Interviewer: We are looking at a nanobody, numbered straight along its chain, against the DWNN domain-containing protein from the fish Gouania willdenowi. The sequence used may be one domain of that protein.
Target sequence: MAHIHYKFSSKLSYATVVFDSPHITLSDLKNQIMGREKLRAADCDLQITSAQTKEEYTDDNDLIPKGSSVIVRRIPIIGGRSKSSKTHKV
Starting nanobody: QVQLVESGGGLVQPGGSLRLSCVASGFTVSSFGMNWFRQAPGKEREFVAGVWSLSGTTYYADSVKGRFTVSRDDAKNTVYLQMNSLKPEDTGVYYCKRMKRRGLPALWGQGTQVTVSS

In silico complex, binder last:
């Protein structure tokens, strides 16, 4: 079993995502974290940064190797996406 | 102005070898995680290999482990992908990517075509 250790920047300790491969894609990792933390994708996105390299995983198909530690920040999806965005001006 | 330029792609028979280069301009490659991705026609872009910033630790997708080697030449500001024992399923456009850091966006090259066909 492979593990990714994640910590929200607001918390003191790490939690763990477990999976059956040497790596996990960024999109799959976000989905597992949101499910475990009871977050909804309509309400927020997650910023995932390697604790080892300080670099952000930005593409859904970025590969995160087993044993990585990541720092998670919740990025709210508010106001501009649902009410005031340019896509709503007709 | 920052830029990544891939080269070294081509047509090769199964079992052959190619070496791809990714030359960086406007930044120092050792300061960033540098990755190779590939995309076959009709498929999603997939991770191939990467090298971590500073330490130079490397990691690979399972489909290429043992056949491909990523390396970094800091003096030439270049990342390489040595591809051995090539298979038809390795066919695709190969892209070099610089990972995002705070204040510095992720960066992609334009890609280089690799075709493995008898």
How does this design sit on the target?

Designer: All of this is computed, poses and binding effects alike, judged in silico from a model's view of the interface; nothing is measured. In the model, the nanobody covers a target loop running from Thr53 to Asp62, plus His23, Leu63 and Pro65 on neighboring strands. The loop is rich in acids, and the binder meets it with positive charge: its Lys97 forms salt bridges with target Asp59 and Asp62, while its Lys100 pairs backbone to backbone with target Glu56. Binder Met99 lies against target Glu55 and Tyr57. On the strand side, binder Trp52 and Tyr59 touch target Pro65, and framework residues Phe37, Glu44, Arg45 and Phe47 reach target Asn61, Asp62 and Leu63.

Interviewer: The first variant is Ser55Gly, in CDR2. What does the mutation do?

Designer: It is expected to enhance affinity, so it becomes the reference. Neither serine nor glycine has a steady contact with the target. Nearby, binder Tyr59 gains contact with target Leu63, while binder Asp62 loses target Pro22. Glycine is smaller and more flexible, which may let the loop settle differently, but the contacts don't settle the matter.

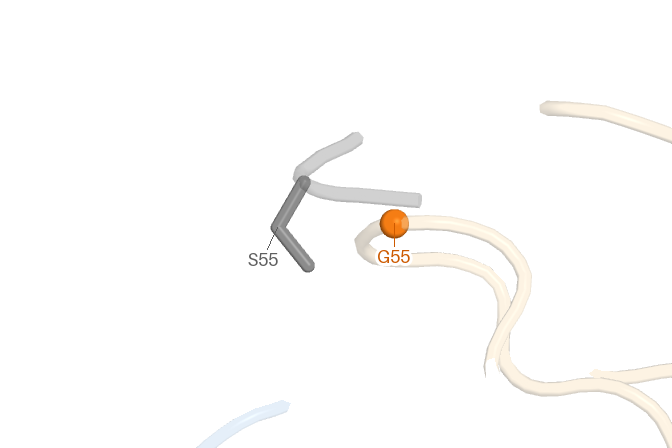
Close-up of Ser55Gly, with the old side chain in gray and the new one in orange; target residues are blue in these views, though none lies close enough to be drawn here. The close-ups each come from a single predicted structure, whose polar contacts are dashed; some don't hold up in repeat predictions, and the text doesn't count them.

Interviewer: Next come three mutations together: Ser53Met/Arg101Lys/Ala106Val. How does that variant fare?

Designer: It is predicted to be beneficial, and all three mutations carry forward. Binder Ser53 only grazes target Thr53 and Glu55, whereas Met53 rests firmly on Thr53, probably because it is longer and greasier. Lys101 stays against target Glu55 but gives up arginine's salt bridge, while binder Lys100 gains one with target Glu56. Position 106 makes only slight contact with target Thr58 either way. The gain belongs to the set, since nothing here separates the three.

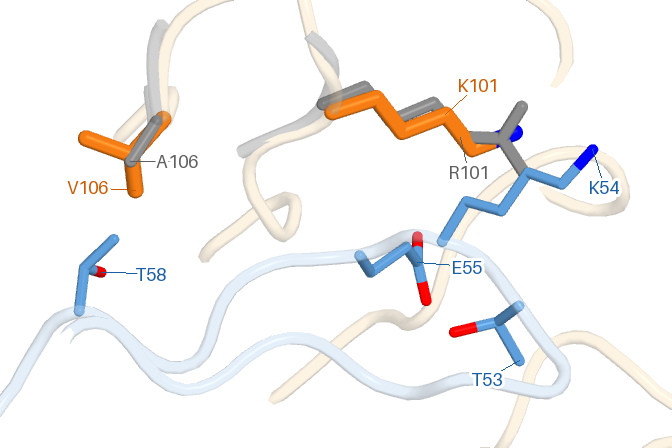
Close-up of Arg101Lys and Ala106Val, with target residues Thr53, Lys54, Glu55 and Thr58.

Interviewer: Binder Tyr59 now touches target Leu63. What if it turns into a charged residue, Tyr59Arg?

Designer: That is predicted to impair binding severely, and the reference stays put. Tyrosine offers an aromatic face to Leu63. With arginine, the model can't settle on a reliable pose, so no new contacts can be read. A likely reason is that a positive charge gains little beside a greasy leucine.

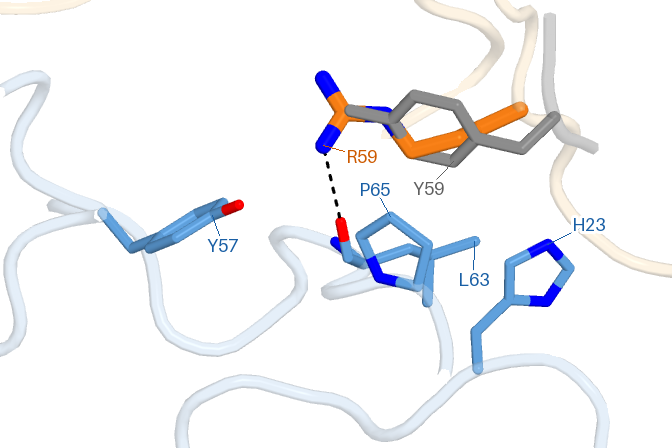
Close-up of Tyr59Arg, with target residues His23, Tyr57, Leu63 and Pro65.

Interviewer: Then Gly33Thr/Met53Ser/Met99Leu, which touches CDR1, CDR2 and CDR3 at once?

Designer: The combination is expected to reduce affinity, so it is set aside. Thr33 keeps the backbone hydrogen bond to target Glu55 and adds a second one. Against that, Ser53 falls back to grazing the target, Leu99 keeps Glu55 but loses Tyr57, and binder Trp52 and Leu54 lose contacts with target Gln52 and Thr53. The lost nonpolar contact plausibly outweighs the extra hydrogen bond, though the three mutations can't be told apart.

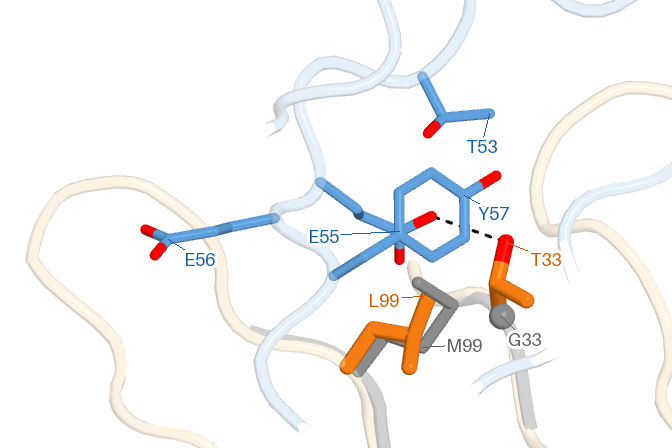
Close-up of Gly33Thr and Met99Leu, with target residues Thr53, Glu55, Glu56 and Tyr57.

Interviewer: Does Met99Leu do any better alongside Leu54Tyr?

Designer: No, this pair is predicted to be strongly deleterious. In the reference, binder Leu54 lies on target Gln52 and Thr53, and Met99 on target Glu55 and Tyr57. The variant has no dependable pose, so the fate of those contacts is unknown. Tyrosine is bulkier and more polar than leucine and may not suit that spot, but the blame can't be divided between the two.

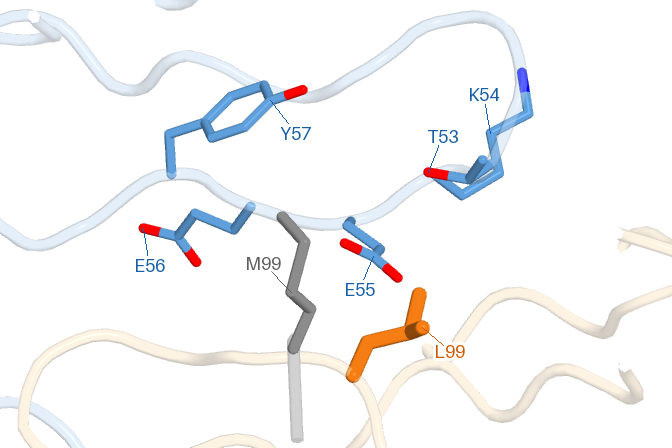
Close-up of Met99Leu, with target residues Thr53, Lys54, Glu55, Glu56 and Tyr57.

Interviewer: What about a large aromatic in CDR1, with a subtler change in CDR2: Gly33Trp/Leu54Ile?

Designer: Binding is predicted to be much impaired, and the reference holds. Gly33 makes its hydrogen bond to target Glu55 through its backbone, so it needs no side chain to do so. Tryptophan puts a great deal of bulk at that close approach, which may be why the model loses its confidence in the pose. Leu54Ile changes at the same time, so its share is unknown.

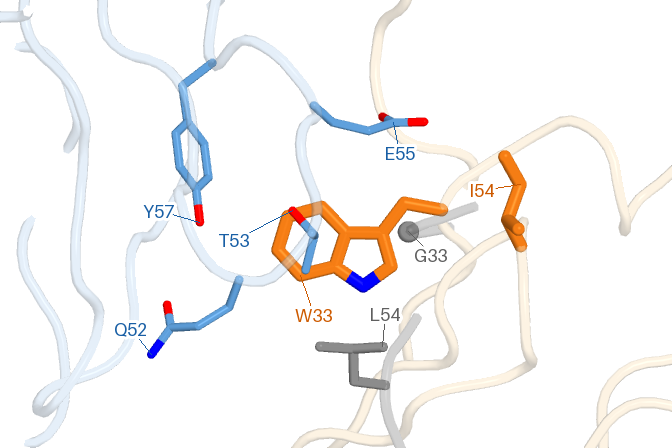
Close-up of Gly33Trp and Leu54Ile, with target residues Gln52, Thr53, Glu55 and Tyr57.

Interviewer: Back to position 59, this time with Tyr59Leu. Does losing the aromatic ring matter?

Designer: The mutation is expected to enhance affinity, and Leu59 joins the reference. It keeps the contact with target Leu63 and adds target Pro65, although binder Trp52 lets go of target Gln52. The simplest reading is that a purely nonpolar side chain suits a leucine and a proline.

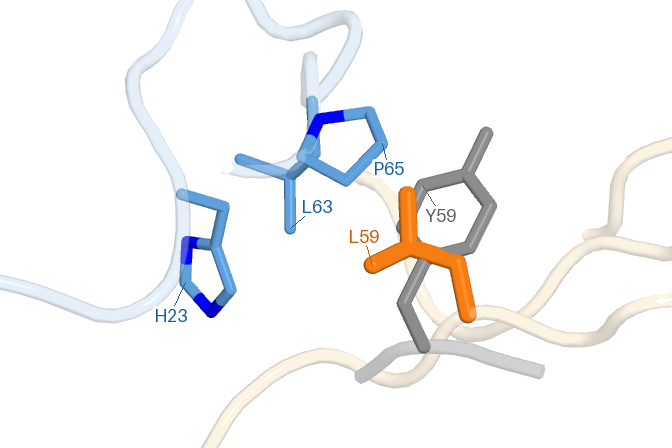
Close-up of Tyr59Leu, with target residues His23, Leu63 and Pro65.

Interviewer: Phe32Trp/Val106Ala enlarges one side chain and trims another. What follows?

Designer: This one is predicted to impair binding, so neither mutation is kept. The contacts say little about why: position 32 still brushes target Glu55, and position 106 still brushes target Thr58. The one recorded loss is elsewhere, where framework Trp108 of the binder no longer touches target Asp59. The two changes can't be separated.

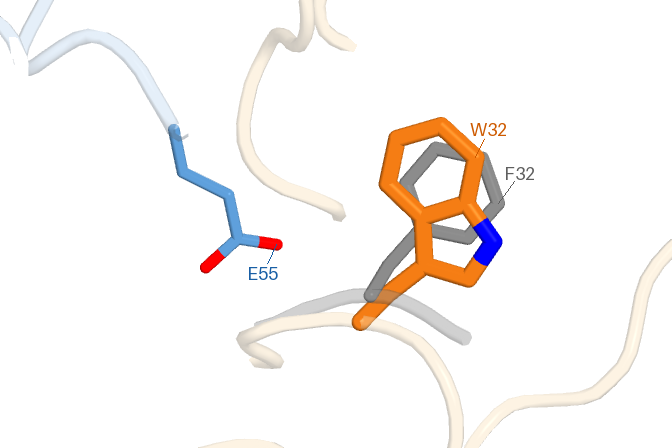
Close-up of Phe32Trp, with target residue Glu55.

Interviewer: Could binder Leu59 be larger still, as in Leu59Trp?

Designer: The mutation is predicted to be neutral, and the reference keeps its leucine. Trp59 stays against target Pro65 and swaps its packing on Leu63 for a hydrogen bond to that residue's backbone. Binder Trp52 also picks up target Tyr57. Tryptophan is both greasy and able to hydrogen-bond, so the exchange plausibly comes out even.

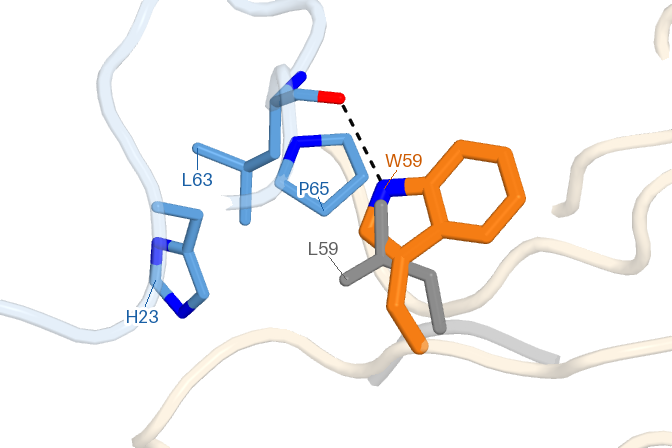
Close-up of Leu59Trp, with target residues His23, Leu63 and Pro65.

Interviewer: Now Met99Ile, on its own. Isn't that a mild change?

Designer: On paper, yes, but it is predicted to be strongly deleterious. Met99 spans target Glu55 and Tyr57, and with isoleucine the model finds no pose it trusts. Both side chains are nonpolar, so shape is the likelier issue: isoleucine is shorter, branched and stiffer.

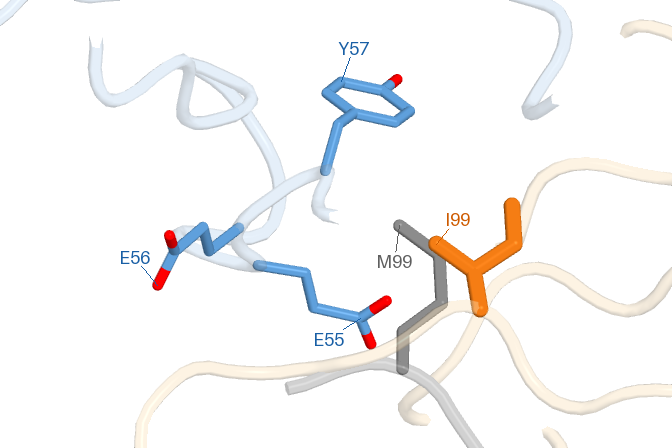
Close-up of Met99Ile, with target residues Glu55, Glu56 and Tyr57.

Interviewer: Lys100Gln removes a charge but keeps a polar side chain. Is that enough?

Designer: It isn't: affinity is expected to drop sharply. Lys100 pairs with target Glu56 through both backbone and salt bridge, and also lies on target Thr58. Glutamine can still hydrogen-bond but can't form the salt bridge, which probably matters beside an acid. The variant's own pose is too uncertain to read.

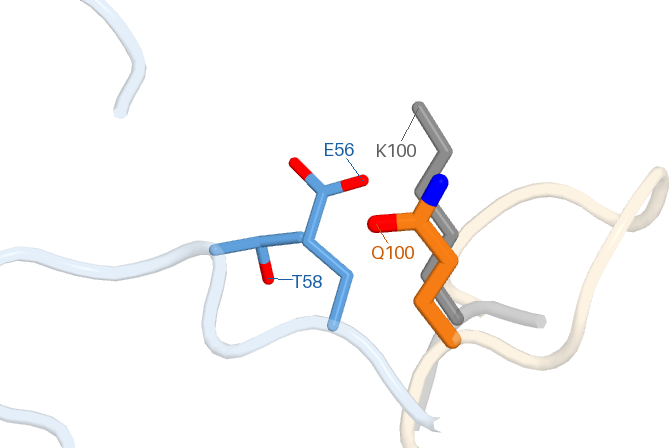
Close-up of Lys100Gln, with the variant laid onto the earlier design's pose and target residues Glu56 and Thr58.

Interviewer: Asparagine goes in at the same position in Trp52Leu/Met53Leu/Lys100Asn. What is the result?

Designer: A large predicted loss of binding, with the reference unchanged. Asn100 keeps target Thr58 but loses every contact with Glu56, as expected for a shorter, uncharged side chain. Leu52 holds target Thr53 without Pro65, and Leu53 shifts from Thr53 to Glu55. The lost Glu56 pairing is a reasonable suspect, but three mutations share the result.

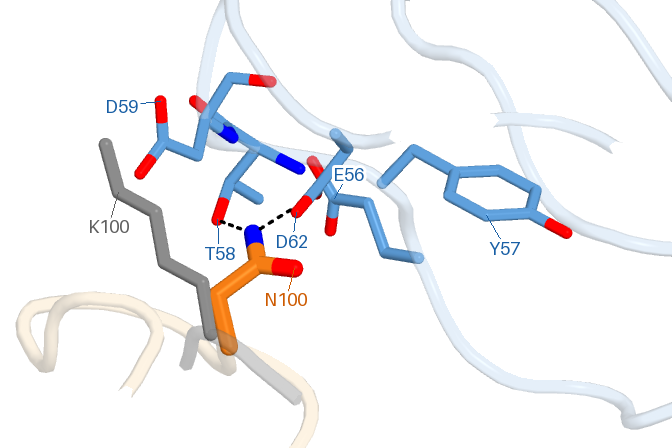
Close-up of Lys100Asn, with the old binder laid onto the new pose and target residues Glu56, Tyr57, Thr58, Asp59 and Asp62.

Interviewer: And if the charge is reversed, with Lys100Glu?

Designer: The mutation is predicted to be strongly deleterious. It replaces a salt bridge to target Glu56 with two negative charges facing each other, and repulsion is the natural inference. No trustworthy pose emerges to show where the side chain goes.

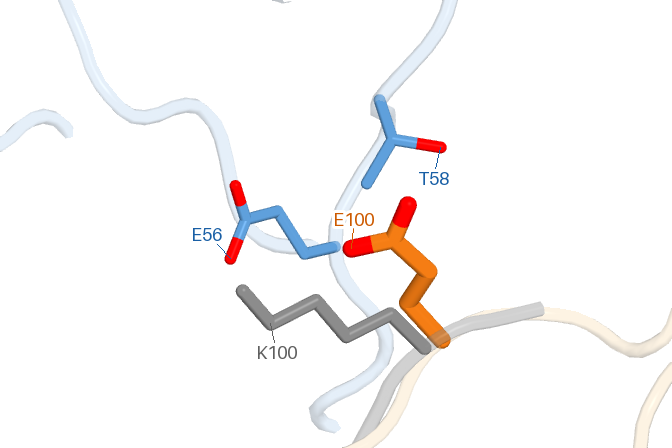
Close-up of Lys100Glu, with the variant laid onto the earlier design's pose and target residues Glu56 and Thr58.

Interviewer: What happens at the other CDR3 lysine, in Lys97Phe/Val106Ile?

Designer: Binding is again predicted to suffer badly, and the reference stands. Lys97 bridges target Asp59 and Asp62, and phenylalanine has no charge to offer either one. That is the likelier cause, since Val106 only skims target Thr58, but the pair isn't split and its pose is unreliable.

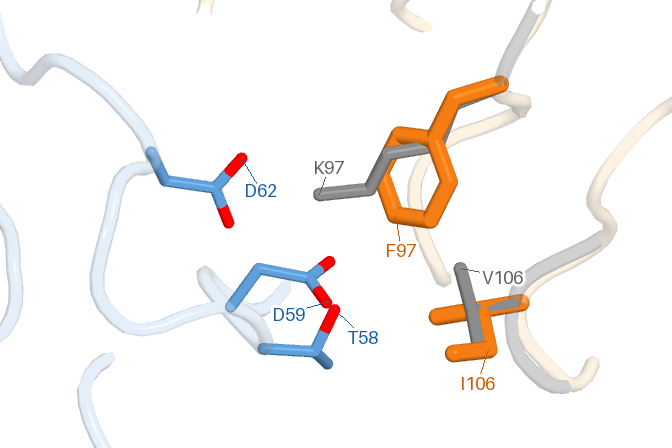
Close-up of Lys97Phe and Val106Ile, with the variant laid onto the earlier design's pose and target residues Thr58, Asp59 and Asp62.

Interviewer: Does binder Lys101 matter too? Lys101Gly strips its side chain away.

Designer: It appears to matter a lot, as the mutation is expected to reduce affinity greatly. Lys101 lies along target Glu55, and glycine has no side chain to replace that contact or its positive charge. Glycine may also loosen the loop. The model gives no firm pose for the variant.

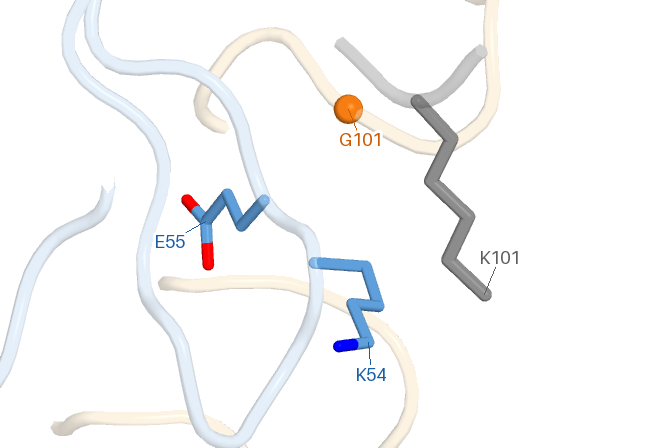
Close-up of Lys101Gly, with target residues Lys54 and Glu55.

Interviewer: Gly33Thr returns, now paired with Trp52Ile. How does this variant do?

Designer: It is predicted to improve binding, and both mutations enter the reference. Thr33 keeps the backbone hydrogen bond to target Glu55 and adds another. Ile52 merely grazes target Thr53, giving up tryptophan's contact with Pro65, and binder Trp108 loses Asp59. The added hydrogen bond is a plausible source of the gain, but the pair is never separated.

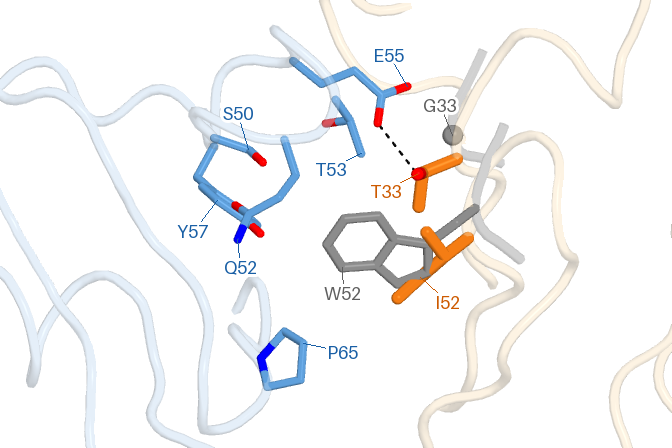
Close-up of Gly33Thr and Trp52Ile, with target residues Ser50, Gln52, Thr53, Glu55, Tyr57 and Pro65.

Interviewer: Phe32Leu tries a smaller side chain in CDR1. Any effect?

Designer: Practically none: it is predicted to be neutral, so the reference keeps phenylalanine. Both side chains just brush target Glu55, which fits a position with little at stake. Binder Lys101 does gain contact with target Lys54, but two like charges offer no obvious benefit.

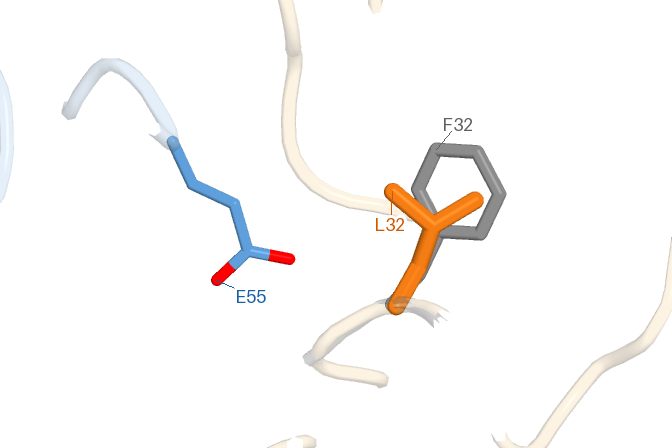
Close-up of Phe32Leu, with target residue Glu55.

Interviewer: And Thr33His/Met99Ala?

Designer: That pair is predicted to impair binding severely, so the reference is unchanged. Thr33 holds target Glu55 with two hydrogen bonds, and Met99 covers Glu55 and Tyr57. Histidine is bulkier than threonine, and alanine is too short to cover much. Either could be responsible, and the pose is too doubtful to say which.

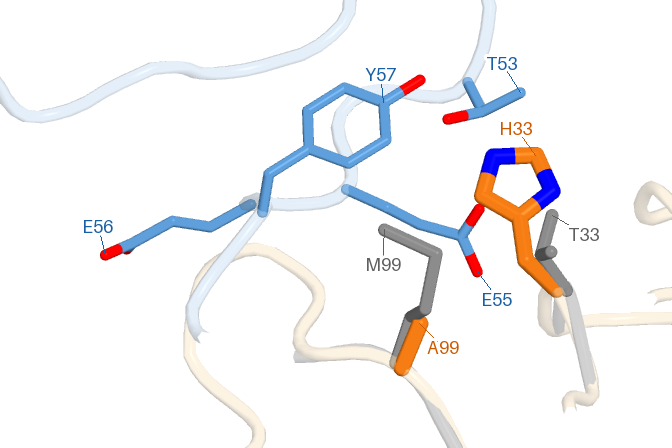
Close-up of Thr33His and Met99Ala, with the variant laid onto the earlier design's pose and target residues Thr53, Glu55, Glu56 and Tyr57.

Interviewer: Which design stands as the best overall, then?

Designer: It is the reference set by Gly33Thr/Trp52Ile. Relative to the start it carries Gly33Thr, Trp52Ile, Ser53Met, Ser55Gly, Tyr59Leu, Arg101Lys and Ala106Val, and it is predicted to bind far better. Its modelled pose is confident, though whether it really binds is unknown.
Best design: QVQLVESGGGLVQPGGSLRLSCVASGFTVSSFTMNWFRQAPGKEREFVAGVIMLGGTTLYADSVKGRFTVSRDDAKNTVYLQMNSLKPEDTGVYYCKRMKKRGLPVLWGQGTQVTVSS

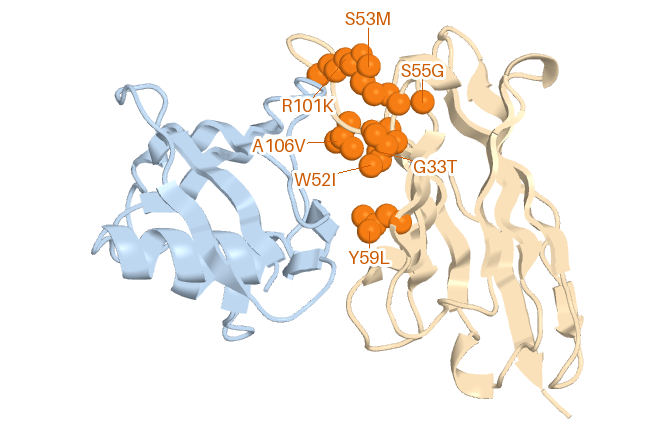
The whole final complex, with the target in pale blue, the binder in pale orange, and the side chains that differ from the start as orange spheres.

Interviewer: What does this target want from a binder?

Designer: The predictions favor positive charge against the acidic loop. Lysine at binder position 100, facing target Glu56, is the clearest case: glutamine and glutamate each fail alone, and asparagine fails in company. Lysine at 97, facing Asp59 and Asp62, looks equally important, though its only replacement comes with a second mutation. Position 101 needs a side chain against Glu55; lysine serves, and glycine does not.

Position 99 favors methionine, long and flexible, across Glu55 and Tyr57. Isoleucine alone is strongly disfavored, and leucine and alanine appear only in losing combinations. Position 59 favors a nonpolar side chain over Leu63 and Pro65: leucine improves on tyrosine, tryptophan matches leucine, and arginine is to be avoided.

Other lessons are softer. Position 33 seems to favor something small, with threonine able to add a hydrogen bond to Glu55, while tryptophan and histidine sit in failing pairs. Methionine at 53 and isoleucine at 52 belong to winning combinations, but neither is tested alone. Leucine at 54 is best left in place, since both variants that change it do badly. Glycine at 55 helps for reasons the contacts don't show, position 32 tolerates leucine, and position 106 remains unresolved.